Side-chain replacements in a nanobody designed against Synechococcus adenine phosphoribosyltransferase

The starting design is a 117-residue nanobody (VHH) modeled against adenine phosphoribosyltransferase from Synechococcus sp. All structures and effects on binding described here are computed, and none has been tested by experiment. Residues are numbered sequentially along each chain, not by an antibody scheme.

Target sequence: MDLKTLIREIPDFPKPGILFRDYTTVLKDPQGWRYSIDRLTELIKPLEPTAIVGIESRGFILGAPLAYQLGLGFVPVRKPGKLPADTHSVEYELEYGSDRLEIHQDALAPGDRVVVVDDLIATGGTASATATLIDRCSATLAGFAFVIELEGLNGRDRLPEVPIISLVSYD

Starting nanobody sequence: QVQLQESGGGLVQAGGSLRLSCKASGIIKRIDILTWYRQAPGKERELVALIFGRATINTVDSVKGRFTISRDNVQNTVYLEMNNLKPEDTAVYYCNADDSRSGIEYWGQGTQVTVSS

A model of the two together, with the target as the first chain:
């Protein structure tokens, strides 16, 4: 499967000089979507995760079916005020400002091994902040999984030294 | 066009050792994940060992401590060192590579490993 033929490119979005890589055209394609989930499942399995963590909101779209296929629970990481119980919270820099992410304090336990999932890695800020949240739960980060990597933004440099899966990459 | 070629398979007695090689030829843009799979007759293909990126190496529990995966980036070659072989390790072994810049997953043709009791 050649996922790049399905990924839509939008020049100058959201601002001039950016070439946006749109994953929604893969999501709507049954064969591309099935390939994405099946391939990520196969590559994640050797990392022996006990839970899948998905980042709001596009990470939910990938993380839920991945957790389901692996027979694991799914744990959401969300923006402030969305989770209804006690949380850990971390502030991080976005490509377009700053924000915070939260996870339930009881979402993970010592002995849990987590793979963090999102559709795309750019600067790595969101993924790095999520790694901090997992550490605060005393769980082990087993790896990251993405469909799209924007190599030129060097997001891997912000991440812990664990396996990082990207199905396709752009420079 | 990228081609993967496995070698080093054959017949070996239980307790013996083999070294499988997988040599990549052609234009390779970015390989992030290199994997060995095996498939025994009548069974599903299973992952045996893989390398994530340049430094992260994993093997599955069934072969942990007996098999070692490594790579030589100069030779564009991936190795699977197989020690203390058991009849249950009998299978066709396949090399697999993901080239993330092309978005293409490449497969070798396979090499037979037969472990006699």
């Amino acid at each position: 499967m050649d996922l790049k033929t399905l990924i839509r490119e939008i020049p100058d979005f959201p601002k001039p000089g950016i070439l946006f890589r749109d994953y929604t055209t893969v999501l709507k394609d049954p064969q591309g979507w099935r390939y994405s989930i099946d391939r990520l499942t196969e590559l994640i399995k050797p990392l022996e995760p006990t839970a899948i963590v998905g980042i709001e909101s596009r990470g939910f779209i990938l993380g839920a079916p991945l957790a389901y296929q692996l027979g694991l629970g799914f744990v959401p990481v969300r923006k402030p005020g969305k989770l209804p119980a006690d949380t850990h919270s971390v502030e991080y820099e976005l490509e377009y400002g700053s924000d915070r992410l939260e996870i339930h304090q009881d979402a993970l336990a010592p002995g849990d091994r987590v793979v963090v999932v999102d559709d795309l890695i750019a600067t790595g800020g969101t993924a790095s902040a999520t790694a901090t949240l997992i550490d605060r739960c005393s769980a082990t980060l087993a790896g990251f999984a993405f469909v799209i990597e924007l190599e030129g933004l060097n997001g891997r440099d912000r991440l812990p030294e664990v396996p990082i899966i990207s199905l396709v990459s752009y420079d | 066009q990228v081609q993967l070629q496995e070698s080093g398979g054959g017949l070996v007695q239980a307790g013996g050792s083999l070294r499988l090689s997988c040599k990549a030829s052609g234009i390779i843009k970015r390989i992030d994940i290199l994997t060995w799979y095996r498939q025994a007759p009548g069974k599903e293909r299973e992952l045996v060992a893989l390398i994530f990126g340049r430094a992260t190496i994993n093997t599955v529990d069934s072969v942990k401590g007996r098999f070692t995966i490594s790579r030589d980036n100069v030779q564009n070659t991936v190795y699977l060192e197989m020690n203390n072989l058991k009849p249950e390790d009998t299978a066709v072994y396949y090399c697999n590579a993901d080239d993330s810049r092309s978005g293409i997953e490449y497969w070798g043709q396979g090499t037979q490993v037969t472990v006699s009791s």

The nanobody's framework residues Tyr37 and Arg45 meet a target helix at Glu42, while Asp98 and Glu105 of CDR3 form salt bridges with target Arg39. Ile33 of CDR1 and Leu50 and Phe52 of CDR2 cover a nonpolar patch formed by target Leu43, Pro46, Leu47, Pro163 and Ile165. Ser100 of CDR3 pairs with the target strand at Ser169. Nearby, nanobody Arg30 and Arg101 bridge to target Glu151, and Asp32 to target Arg156. Each candidate is made from, and compared with, the parent sequence, meaning the best design up to that point.

S100P, in CDR3, is expected to reduce affinity greatly. Ser100 rests against target Val168 and hydrogen-bonds to Ser169, including from backbone to backbone, whereas the proline candidate cannot be placed reliably. Proline has no amide hydrogen and restricts the backbone, which probably disrupts this pairing.

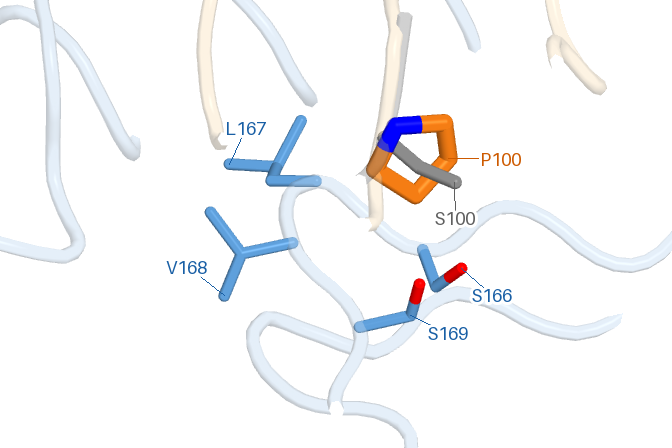
S100P beside target Ser166, Leu167, Val168 and Ser169, with the old side chain in gray, the new one in orange and target residues in blue. Here and below, any dashes link polar atoms that lie close in one sampled model; some don't hold up in repeat predictions, and the text doesn't count them.

With E105I, also in CDR3, predicted affinity rises sharply. Glu105 bridges to target Arg39 but also lies near the like-charged Glu42; isoleucine only grazes target Tyr35 and Arg39. Relief of that repulsion plausibly outweighs the lost salt bridge and the loss of a hydrogen bond from nanobody Asn96 to Arg39, particularly as Asp98 offers the arginine another partner. E105I is carried forward.

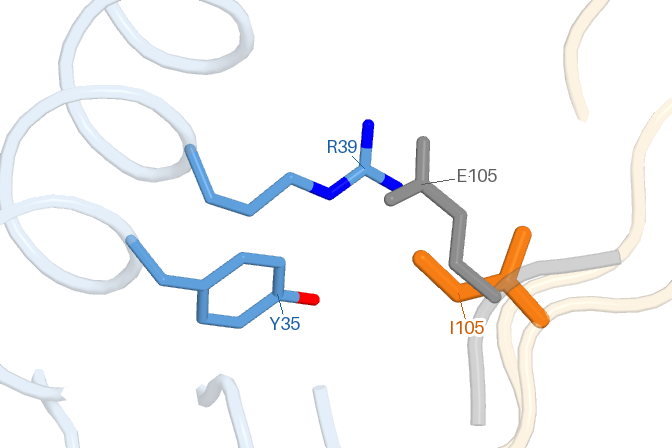
E105I with target Tyr35 and Arg39.

The CDR3 replacement S102G comes out behind in the prediction. Serine only brushes target Lys4, and glycine makes no lasting contact. The neighboring Arg101 stops packing against target Glu151, so the cost may come from a more flexible loop.

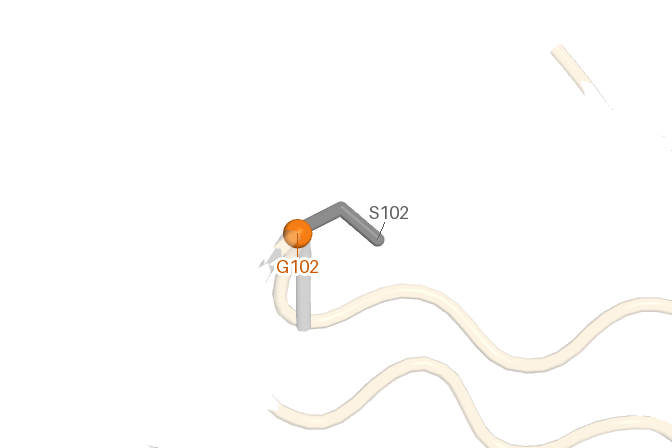
S102G, with no target residue close enough to be drawn.

S100E/R101K lowers predicted affinity severely, and no dependable binding mode emerges. In the parent sequence, Ser100 pairs with the target strand, while Arg101 bridges to target Glu151 and Asp171 and uses its backbone to bond with Lys4 and Ser169. Glutamate adds length and charge, and lysine lacks arginine's branched set of hydrogen-bond donors. Either could be responsible.

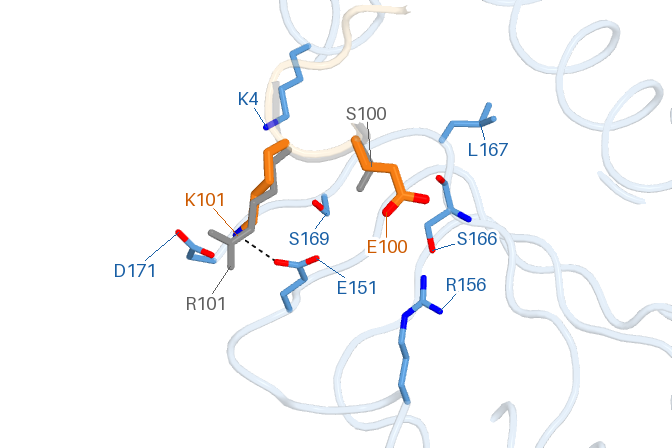
S100E/R101K with target residues including Lys4, Glu151, Ser169 and Asp171.

N58K, in CDR2, is expected to reduce affinity. Asparagine makes only glancing contact with target Pro46, whereas lysine forms a salt bridge with Glu48. However, the nanobody shifts: its Tyr37 loses the hold on target Arg39 and Glu42, and its Arg101 approaches the like-charged target Arg156. The new ion pair appears not to repay this displacement.

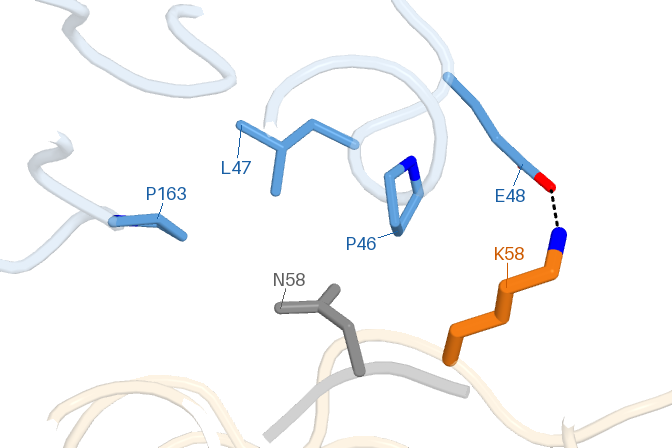
N58K with target Pro46, Leu47, Glu48 and Pro163.

The candidate N58I/S100Y falls far behind in the prediction. It replaces the light touch of Asn58 on target Pro46 and the bonds of Ser100 to target Ser169, and its position on the target becomes uncertain. A bulky ring may fit poorly beside the strand, but the two replacements cannot be separated.

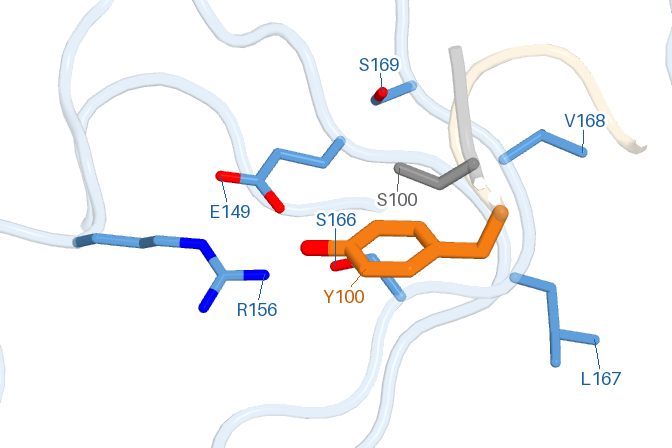
S100Y, laid onto the earlier design's pose, with target Glu149, Arg156 and Ser166 to Ser169.

D32R, in CDR1, is expected to enhance affinity. Aspartate bridges to target Arg156; arginine instead bridges to Glu151 and lies against Arg156 despite their shared charge. With target Glu149 also nearby, this region may be acidic enough to prefer a long, positive side chain. D32R joins the parent sequence.

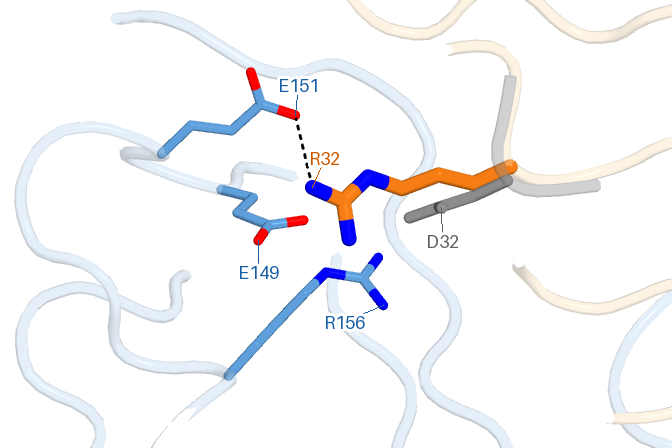
D32R with target Glu149, Glu151 and Arg156.

Predicted affinity drops steeply with R32P/G103S. Proline gives up the salt bridge to target Glu151 and scarcely reaches Arg156. In CDR3, serine turns the glycine's faint contact with the target's N-terminus into a hydrogen bond with Asp2 and packing against Asp2 and Lys4. The loss at position 32 seems the likelier cause, although it is not isolated.

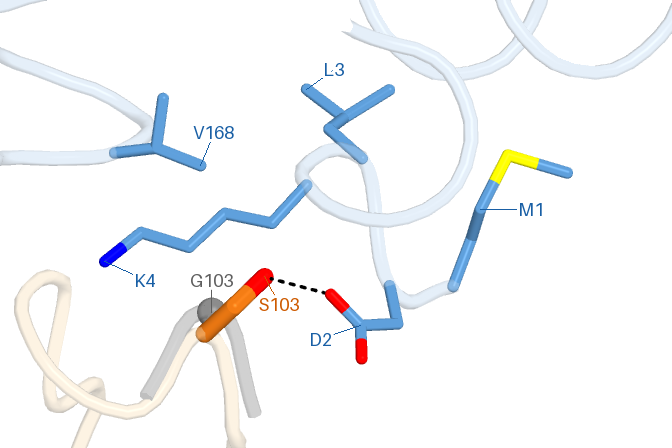
G103S with target Met1, Asp2, Leu3, Lys4 and Val168.

The CDR2 pair F52I/T56N comes out ahead in the prediction. Isoleucine keeps the phenylalanine's contacts with target Pro163 and Ile165 but not with Leu47, and asparagine gives up the threonine's contact with Pro163. Nanobody Ile57 now settles against target Pro46, while Arg101 loses its packing on target Glu151. The loop may seat better on the nonpolar patch, though neither replacement can be credited alone. Both are retained.

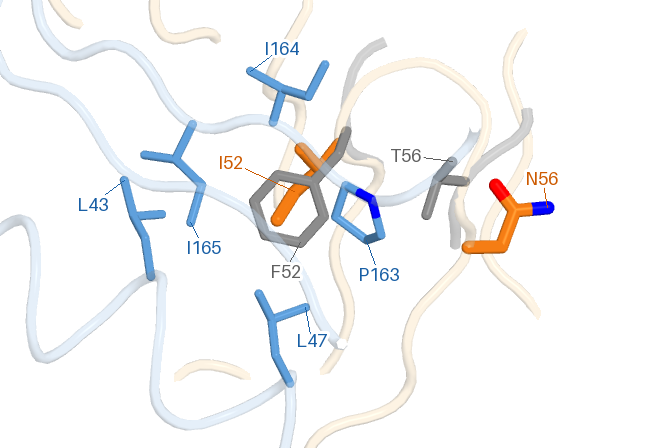
F52I/T56N with target Leu43, Leu47, Pro163, Ile164 and Ile165.

I33Q/L50K is expected to reduce affinity substantially. Ile33 of CDR1 and Leu50 of CDR2 lie on target Leu43 and Pro46, respectively, and without them the model finds no convincing complex. Burying an amide and a charge against these nonpolar residues would probably cost more in lost hydration than it returns.

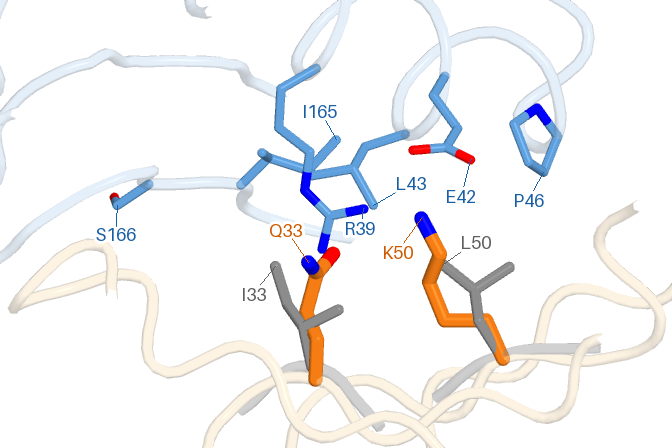
I33Q/L50K, laid onto the earlier design's pose, with target residues including Arg39, Glu42, Leu43 and Pro46.

For L50Q alone, predicted affinity falls. Glutamine still lies against target Pro46, but its neighbors rearrange: nanobody Ile57 and Thr59 leave that proline, and nanobody Leu47 and Asn58 move onto it. The proline ring offers no side-chain hydrogen-bond partner, which suggests why leucine suits it better.

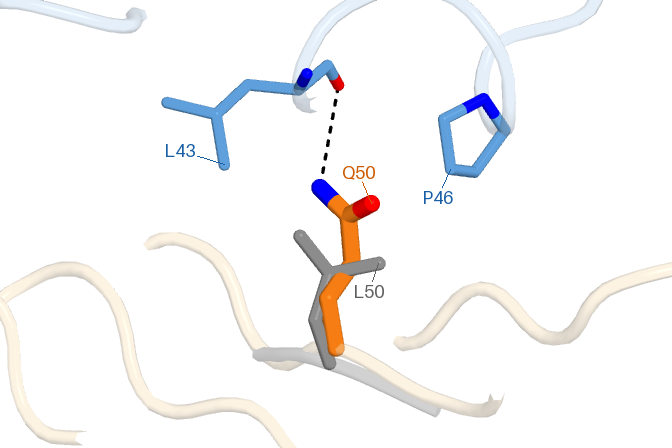
L50Q with target Leu43 and Pro46.

I33K/I57V comes out far behind in the prediction, without a trustworthy pose. In the parent sequence, these isoleucines contact target Leu43 and Pro46, respectively. A charge beside Leu43 is the more drastic change and the more plausible cause, but shortening the CDR2 side chain may contribute.

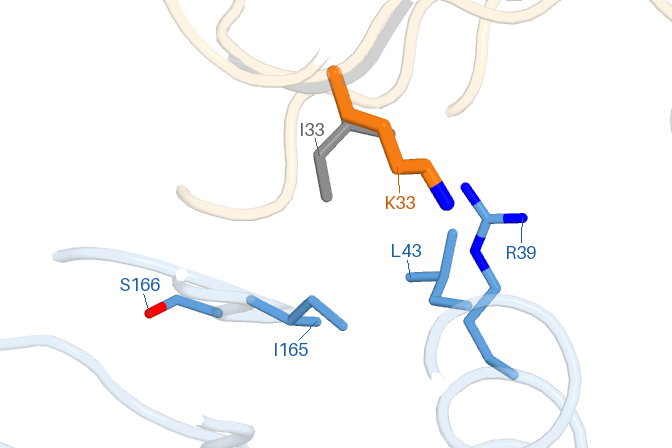
I33K, laid onto the earlier design's pose, with target Arg39, Leu43, Ile165 and Ser166.

S100D leaves predicted affinity essentially unchanged. Aspartate preserves the serine's contact with target Val168 and its bonds to Ser169, but sits near the like-charged Glu149. New salt bridges from nanobody Arg30 to target Glu151, and from Arg32 to target Glu149, may offset this. The parent sequence stays as it is.

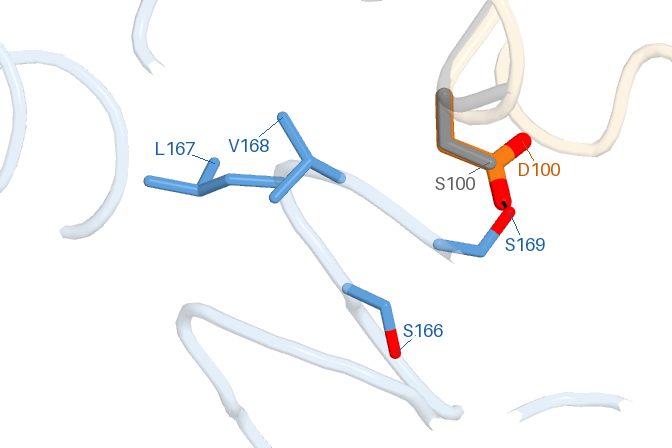
S100D with target Ser166, Leu167, Val168 and Ser169.

I33V/I105Y is expected to reduce affinity. Valine retains only marginal contact with target Leu43. At position 105, where isoleucine now rests on target Arg39, tyrosine both packs against and hydrogen-bonds to Tyr35 and Arg39. These additions may fail to make up for looser packing at position 33, or the ring may carry a cost of its own.

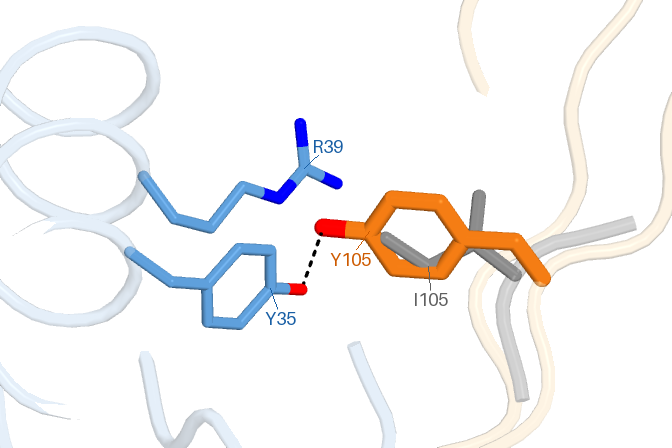
I105Y with target Tyr35 and Arg39.

S100W/R101Y produces a large fall in predicted affinity. Tryptophan keeps the backbone pairing with target Ser169 but trades contact with Val168 for Glu151 and Ser169. Tyrosine retains backbone bonds to target Lys4 and Ser169 but loses the arginine's salt bridges to Glu151 and Asp171. Backbone pairing thus seems insufficient by itself; the missing charge, the added bulk or both may account for the result.

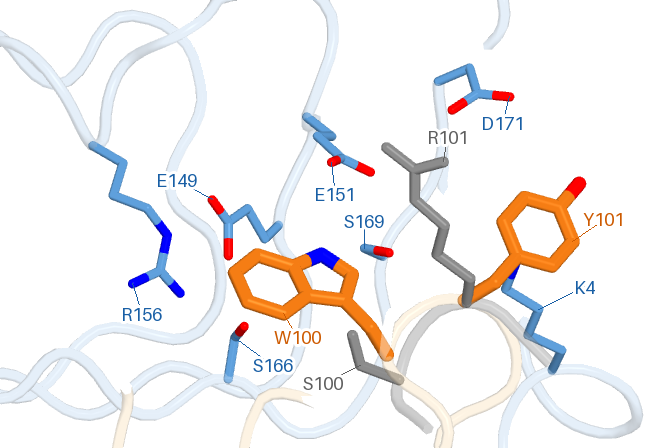
S100W/R101Y with target residues including Lys4, Glu151, Ser169 and Asp171.

S102A/G103T comes out about level in the prediction and is not adopted. Alanine loses the serine's slight contact with target Lys4. Threonine, unlike glycine, hydrogen-bonds to target Asp2 and packs against Asp2, Lys4 and Val168. Nanobody Ile105 meanwhile leaves target Arg39, so gains and losses may cancel.

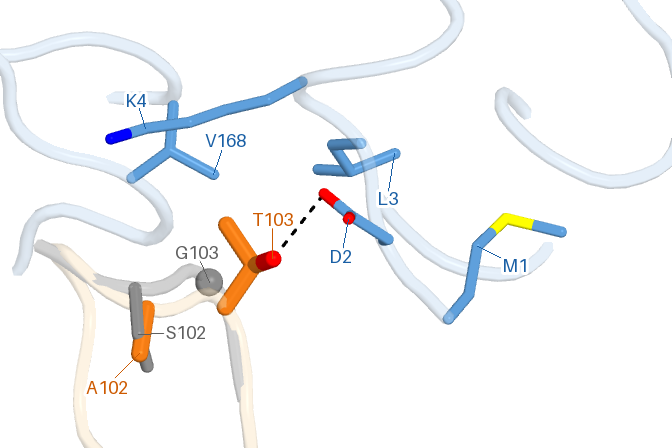
S102A/G103T with target Met1, Asp2, Leu3, Lys4 and Val168.

With S100T, no clear change in affinity is predicted. Threonine keeps the serine's bonds to target Ser169 and its contact with Val168, and also reaches Leu167, while nanobody Ile105 loses its packing on target Arg39. The site appears to accommodate an extra methyl group without net benefit, and serine is kept.

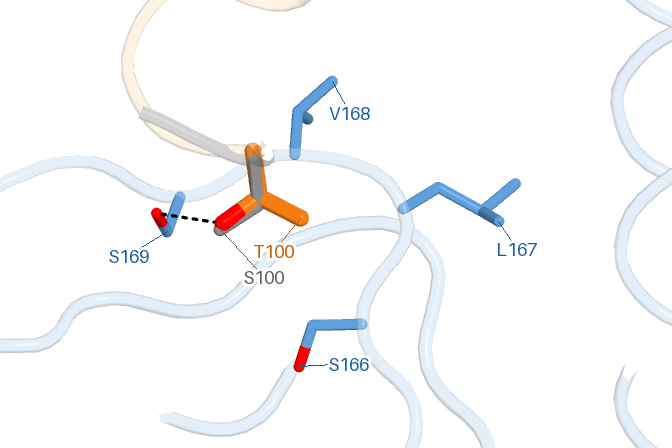
S100T with target Ser166, Leu167, Val168 and Ser169.

The best design overall carries D32R/F52I/T56N/E105I. It comes out far ahead of the starting design in the prediction, and its interface is modeled with confidence.

Final nanobody sequence: QVQLQESGGGLVQAGGSLRLSCKASGIIKRIRILTWYRQAPGKERELVALIIGRANINTVDSVKGRFTISRDNVQNTVYLEMNNLKPEDTAVYYCNADDSRSGIIYWGQGTQVTVSS

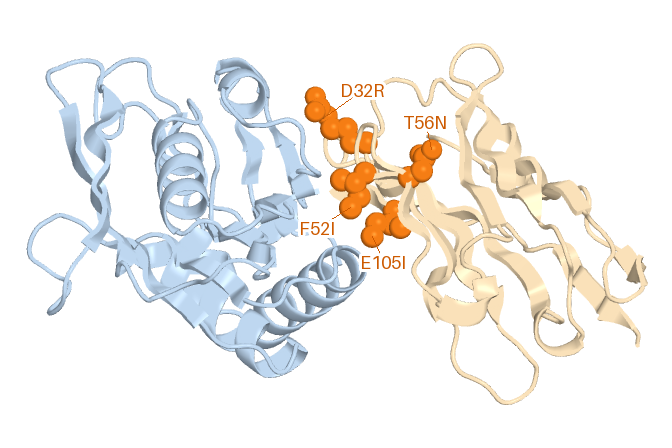
The final complex, with the target in pale blue, the nanobody in pale orange and the side chains that differ from the start as orange spheres.

Against this target, the predictions favor nonpolar side chains over the patch formed by Leu43, Pro46, Pro163 and Ile165, supplied by nanobody Ile33, Leu50, Ile52 and Ile57. Along the target strand at Ser169, they favor a small polar residue at position 100, where serine, threonine and aspartate perform alike, with arginines at 32 and 101 to engage target Glu151 and, from 101, Asp171. At the target helix, the final model retains nanobody Tyr37 against Arg39 and Glu42 and Asp98 against Arg39, with isoleucine preferred to glutamate at 105. Nanobody Arg54 and Lys64 add salt bridges to target Glu161 and Glu48, although their contributions are untested.

The predictions disfavor an acid at 105 near target Glu42, polar or charged residues on the nonpolar patch, proline at 100, glycine at 102, and lysine at 58, whose salt bridge comes with a displaced Tyr37. Large residues at 100 and replacements of Arg101 or Ile33 also fare poorly, though only as parts of paired changes.